The target was a bacterial cupin, with this sequence: MEVGFTTTGAGDHTALYQGLPGGVCPCPHYGYVFKGTIRCRYPGQDVADEVARTGDVYYFEPGHVLIYEEETEALELNPAEQLNVLMDHVESVARRASG

The starting design was a 63-residue minibinder: QHNYKDREIVQVINFLIEILYDPEEGVYAIEITNLDTGRSIVEEDLSEEEAMLGVLFAVAELN

The predicted pose of the binder on its target:
């Protein structure tokens, strides 16, 4: 398992998932919100958004995109195998965007 | 009896998170400590998912 701590500014991260199958994250996310608000949306599925706020433990299923409705500090734990697929994609996007 | 050979220690804000893994039995143990209060939660004999949720609920409880 992988342990991560992130501080993420407010923003819609839908574009981050472009290029992945279905344009969505294939990795489940297990987390706890120290401060902030994360909206988890399941494009193409007939399910309601999930919202995690300060003090919430959350589980976001595969097939999601994330929207940070405010600056968010979160602890996340993820299965390493599935996270590697996502992190390889994110790294490639960040590399193309950075100078 | 478990032999937790693999050990990871991570500090997140005021929480010390210790994760142990027994590769022979395929189980985890966790210890979460709030460094500001000294309170801890320890759990053993966990699957990977149980360990992940256990860390999160422990942080939520101890925060």

The site was a largely hydrophobic surface of target strands, taking in Glu2 to Phe5, Tyr30 to Tyr32, Phe34, Val57, Leu75, Leu77 and Asn78, along with the loop residues Met1 and Pro79. The starting binder met it with its first three strands and a helix. A model that predicts structures was used to judge how each substitution affected the interface, so all structures and outcomes here were computed rather than measured.

## Trial 1

Predicted binding was examined for Glu8→His, Ile9→Arg and Pro23→Glu together, and the result was a gain over the starting design. On the binder's first strand, Glu8 had only grazed the target, whereas His8 hydrogen-bonded to the backbone of target Met1 and took over from binder Val10 against target Val3. Positions 9 and 23 made no steady contact before or after, so His8 was the likeliest contributor, though it was never tested alone. All three were carried forward.

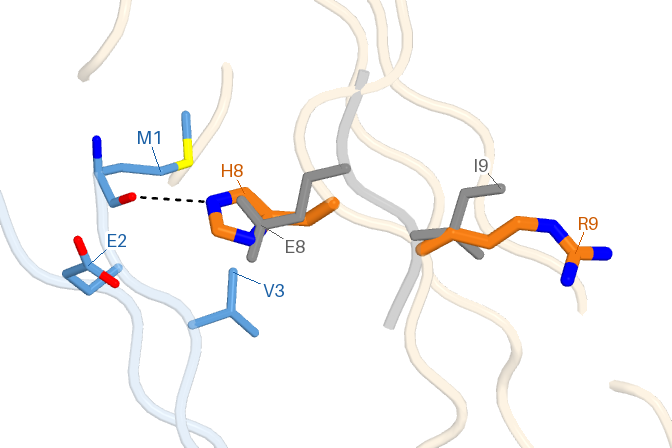
Glu8→His and Ile9→Arg, with old side chains in gray, new ones in orange, and target Met1, Glu2 and Val3 in blue. Each close-up shows one of several predicted models, with close polar atoms joined by dashes; only those that persist from model to model count as bonds in the text.

## Trial 2

What Glu48→Ala, Val55→Pro and Asn63→Val did to predicted binding was reduce it sharply from the running best. The variant could not be placed reliably on the target. Alanine and valine could not supply the side-chain hydrogen bonds to target Met1 and Tyr32, and proline may have distorted the helix where it met target Leu77.

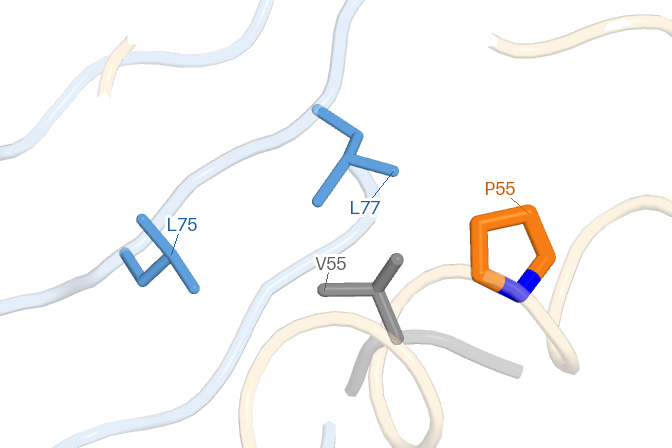
Val55→Pro beside target Leu75 and Leu77.

## Trial 3

For His8→Met, Ile13→Arg and Ile41→Val, modelled binding deteriorated relative to the running best. Arg13, in a binder loop, kept the contacts with target Phe5 and Phe34 and added a salt bridge to target Glu73. Met8 still touched target Val3 but lacked histidine's hydrogen bond, a loss that may have outweighed the new charge pair. Position 41 stayed out of the interface.

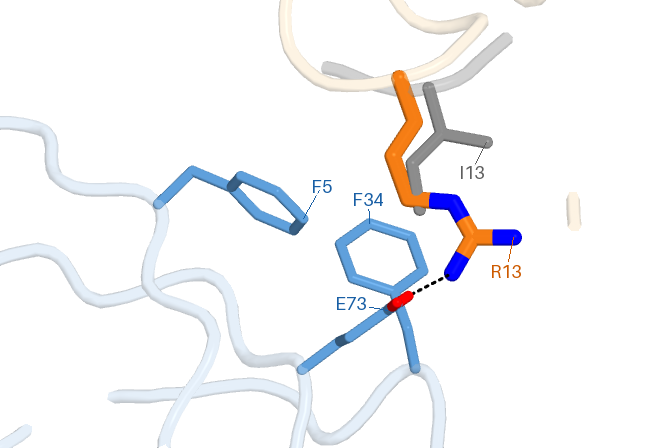
Ile13→Arg with target Phe5, Phe34 and Glu73.

## Trial 4

The variant with Tyr28→Phe, Met52→Leu and Leu53→Arg was predicted to bind far worse than the running best. Phe28 still lay against target Met1, but the helix gave up contacts. Leu52 fell short of target Asn78 and Pro79, Arg53 did not keep leucine's contact with target Tyr30, and binder Glu49 lost its hydrogen bond to that tyrosine. Poorer helix packing was a plausible cause.

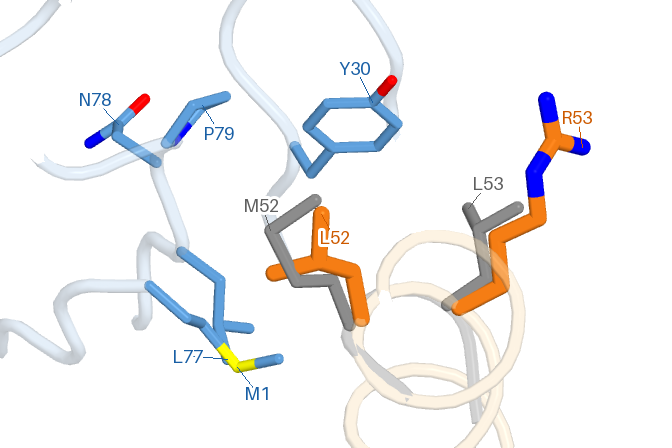
Met52→Leu and Leu53→Arg with target Met1, Tyr30, Leu77, Asn78 and Pro79.

## Trial 5

Computed binding strength for Glu49→Tyr with Val55→Trp seemed far lower than for the running best. No trustworthy bound arrangement emerged. Glu49 had hydrogen-bonded to target Tyr30 and Val55 had rested on target Leu77, and large aromatic rings at these helix positions may not have fitted.

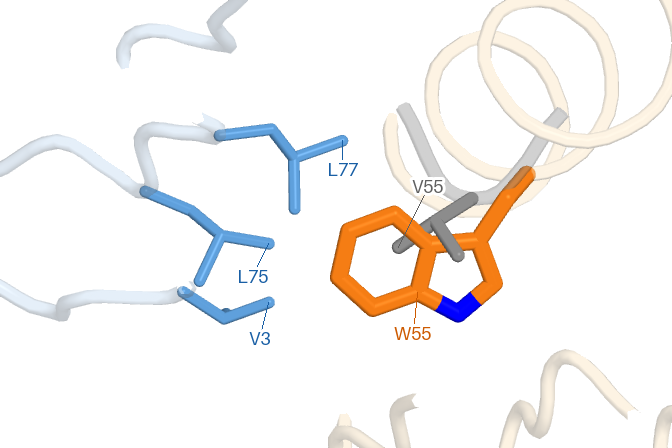
Val55→Trp near target Val3, Leu75 and Leu77.

## Trial 6

Leu56→Ala was examined alone, and the result was a predicted gain in binding over the running best. From the middle of the helix, leucine had touched target Tyr30, Gly31, Tyr32, Val57, Leu75 and Leu77. Alanine touched only target Gly31, while binder Val59 now reached target Leu75. The smaller side chain, which also suits a helix, may have let the surfaces settle together more comfortably. A residue with many neighbors can still be too large for its place. Ala56 was carried forward.

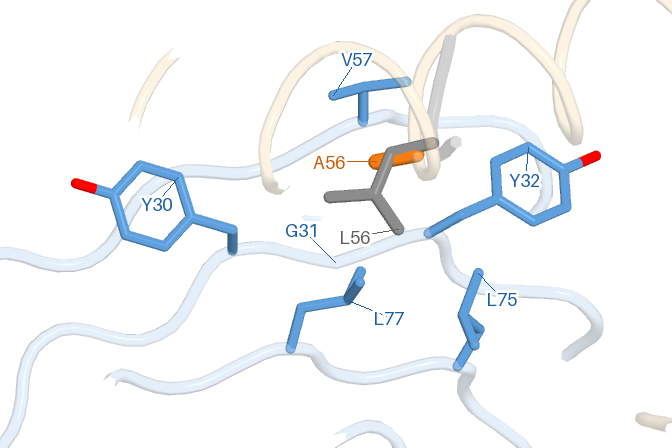
Leu56→Ala among target Tyr30, Gly31, Tyr32, Val57, Leu75 and Leu77.

## Trial 7

What Ala51→Asp did to modelled binding was reduce it relative to the running best. This helix position went from skimming target Met1 to lying against it, and binder Ala56 gained contact with target Val57, but binder Tyr28 lost its hold on Met1. A carboxylate was probably a poor substitute for an aromatic ring beside that nonpolar side chain.

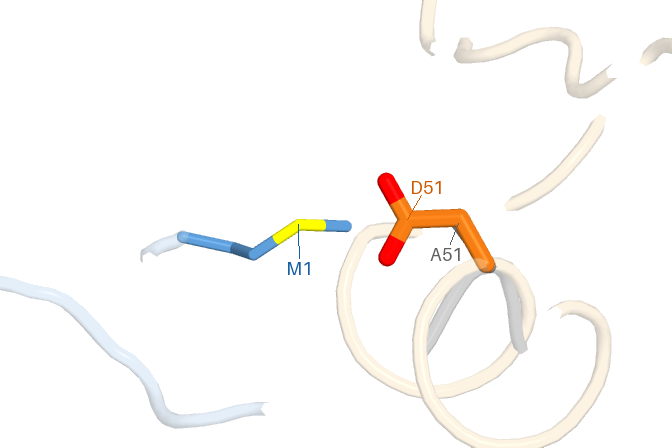
Ala51→Asp next to target Met1.

## Trial 8

With Val12→Leu, Glu48→Tyr and Val59→Trp, predicted binding deteriorated greatly from the running best. The complex was too uncertain for new contacts to be read. The glutamate that bonded to target Met1 was gone, and tryptophan may have overfilled valine's space among target Tyr32, Phe34 and Leu75. The part played by Leu12 on the first strand was unknown.

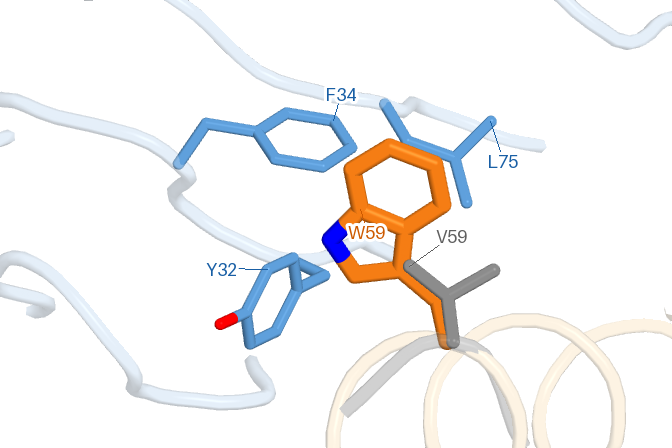
Val59→Trp with target Tyr32, Phe34 and Leu75, the variant superimposed on the earlier design's pose.

## Trial 9

The variant with Tyr28→Phe, Glu49→Asn and Ala51→Gln was computed to bind far worse than the running best. Asn49 hydrogen-bonded to target Tyr30, which Glu49 by then hardly reached, and Gln51 remained marginal. However, Phe28 lost contact with target Met1, binder His8 and Glu48 lost their bonds to its backbone, and binder Ile17 left target Leu75. The local gain apparently could not offset this wider loosening.

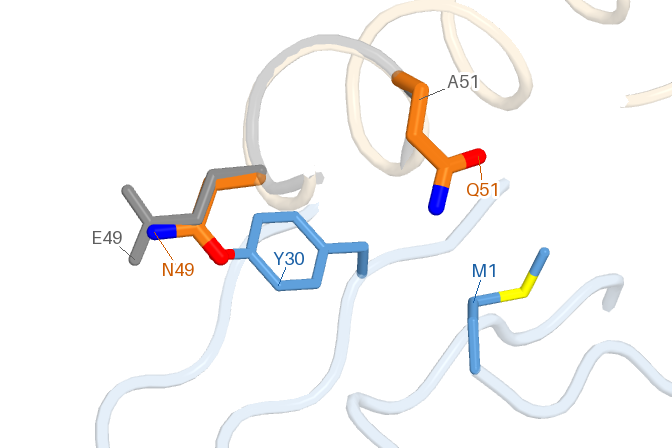
Glu49→Asn and Ala51→Gln with target Met1 and Tyr30.

## Trial 10

Predicted binding strength for Val12→Ile with Phe57→Leu seemed higher than for the running best. On the first strand, Ile12 kept valine's contacts with target Phe5 and Phe34 and added target Gly4, while binder Ile19 gained target Val3. On the helix, Leu57 met target Val57 as phenylalanine had. Isoleucine's extra carbon may have filled a gap while preserving the branching that suits a strand, but neither substitution was isolated. Both were carried forward.

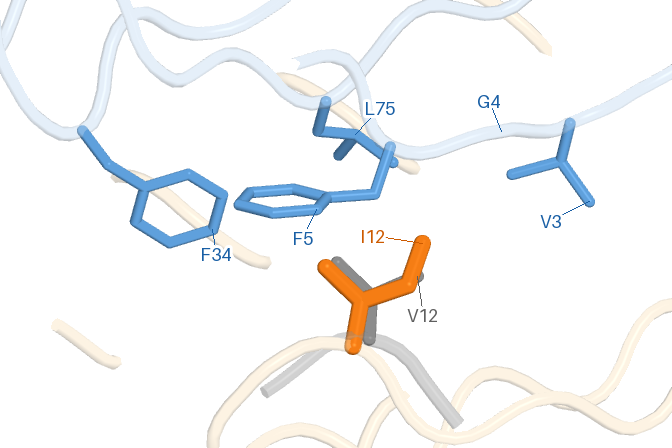
Val12→Ile with target Val3, Gly4, Phe5, Phe34 and Leu75.

## Trial 11

Modelled binding was examined for Phe15→Pro with Glu48→Tyr, and the result was a large loss relative to the running best. The binder found no convincing position. Proline removed a ring that had rested on target Phe34 and may have disrupted the second strand, while tyrosine again replaced a hydrogen-bond partner of target Met1.

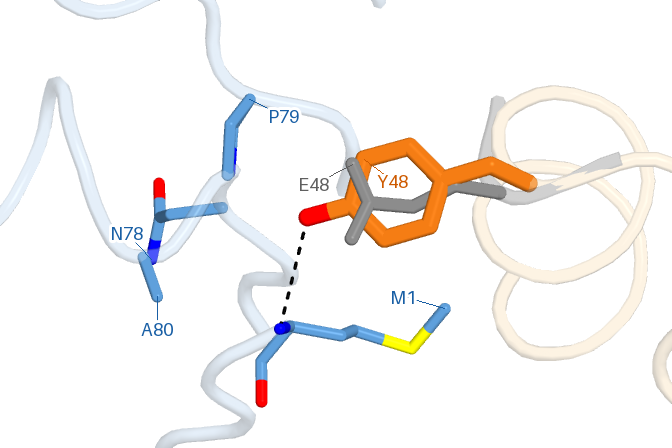
Glu48→Tyr near target Met1, Asn78, Pro79 and Ala80.

## Trial 12

What Glu48→Arg alone did to predicted binding was cut it far below the running best. Arginine formed a salt bridge with target Glu81 but abandoned both the packing and the backbone hydrogen bond at target Met1. Binder His8 also lost its bond to Met1 and its contact with target Glu2. This suggested that Glu48 anchored the start of the target chain, a role that a new salt bridge could not replace.

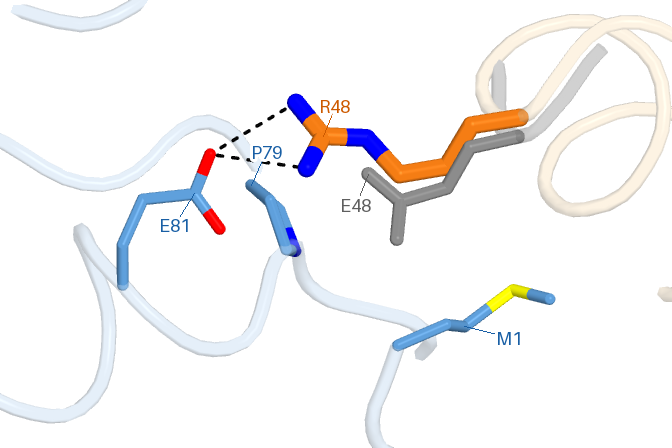
Glu48→Arg with target Met1, Pro79 and Glu81.

## Trial 13

For Phe15→Met, Met52→Arg and Val59→Arg, computed binding deteriorated steeply against the running best. There was no dependable complex to inspect. Phe15 and Val59 had both covered target Phe34, and Met52 had lain among target Met1, Tyr30 and Leu77. Burying arginines against such a nonpolar surface would probably have been costly.

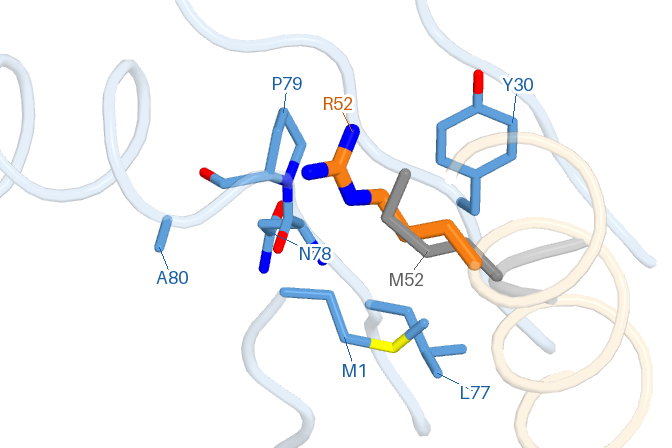
Met52→Arg with target Met1, Tyr30 and Leu77 to Ala80, the variant overlaid on the earlier design's pose.

## Trial 14

The Met52→Val variant was predicted to bind far worse than the running best. Like leucine in trial 4, valine kept target Met1, Tyr30 and Leu77 but missed Asn78 and Pro79. Binder His8 and Ile19 also lost target Edge contacts, at Glu2 and Val3 respectively, although binder Glu49 regained its bond to target Tyr30. Methionine's long, flexible chain appeared to offer a reach that the branched residues lacked.

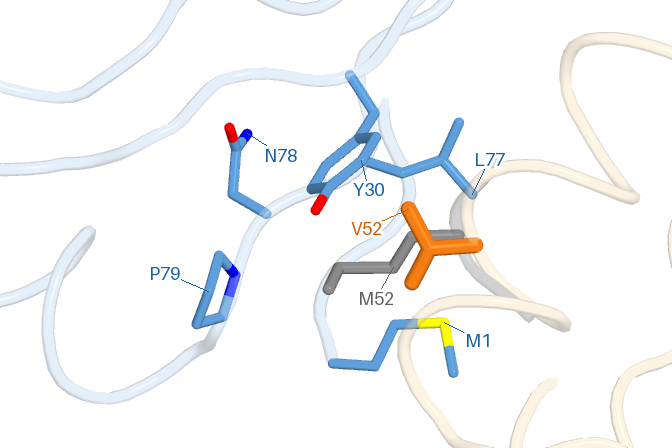
Met52→Val among target Met1, Tyr30, Leu77, Asn78 and Pro79.

## Trial 15

Modelled binding strength for Ile19→Arg with Ala60→Phe seemed much lower than for the running best. The binder's placement was uncertain, leaving the cause open. Arginine brought charge to a strand position that had covered target Met1 and Val3, and phenylalanine may have crowded the helix against target Tyr32.

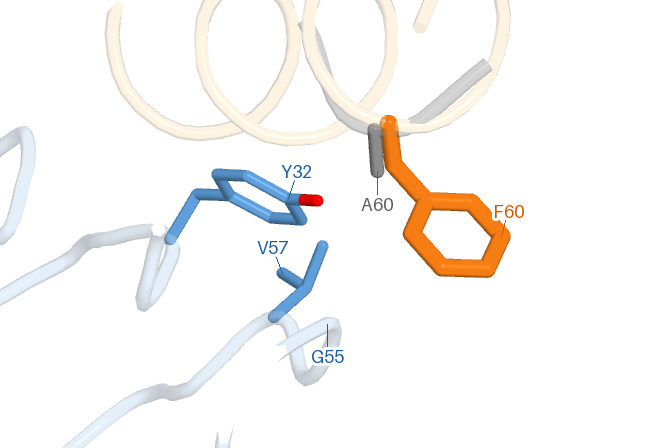
Ala60→Phe beside target Tyr32, Gly55 and Val57.

## Trial 16

Predicted binding was examined for Ile17→Phe, Val55→Met and Leu57→Tyr, and the result was a heavy loss relative to the running best. The new residues kept their respective target partners, Leu75, Leu77 and Val57. Met55 also reached target Met1, while binder Ile19 lost target Val3. These modest shifts did not explain so large a drop, though all three side chains grew and crowding was possible.

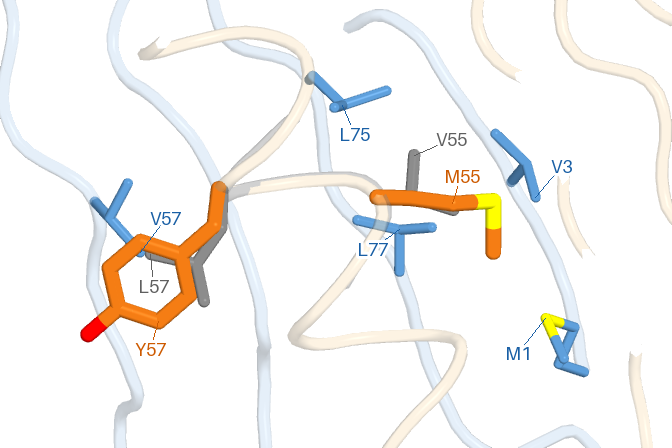
Val55→Met and Leu57→Tyr with target Met1, Val3, Val57, Leu75 and Leu77.

## The resulting design

The best design overall came from trial 10: QHNYKDRHRVQIINFLIEILYDEEEGVYAIEITNLDTGRSIVEEDLSEEEAMLGVALAVAELN

It carried Glu8→His, Ile9→Arg, Val12→Ile, Pro23→Glu, Leu56→Ala and Phe57→Leu. Its interface was modelled with confidence, and its predicted binding was far better than that of the starting design.

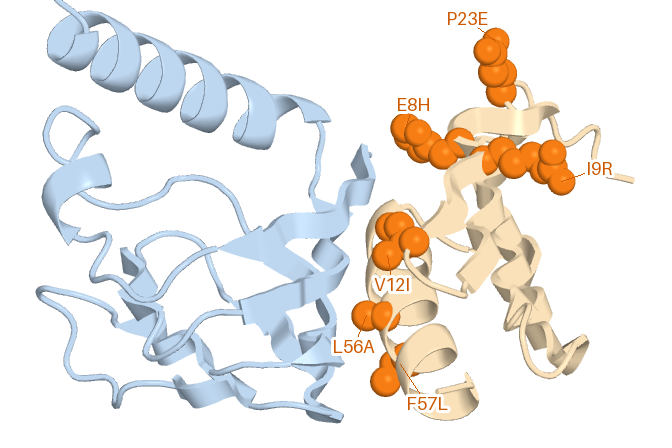
The final complex, with the target in pale blue, the binder in pale orange and the side chains that differ from the start as orange spheres.

The predictions favored a binder that held target Met1, with His8 and Glu48 hydrogen-bonding to its backbone and Ile19 and Tyr28 packed around it. They also favored a long, flexible, nonpolar methionine at binder position 52, reaching target Asn78 and Pro79. Single substitutions gave the clearest support for Glu48, Met52, a small alanine at 56 opposite target Gly31, and alanine over aspartate at 51.

The rest of the favored interface was mostly hydrophobic, though the evidence came from combined substitutions. Binder Ile12, Ile13, Phe15 and Ile17 covered the patch formed by target Phe5, Phe34 and Leu75, while the compact Val55, Val59 and Ala60 seated the helix along target Leu77 and Tyr32. The predictions disfavored variants with bulkier residues at those helix positions, proline in a contacting strand or helix, or arginine at binder positions 19, 52, 53 or 59. They also disfavored new polar contacts that came at the expense of the hydrogen bonds to target Met1.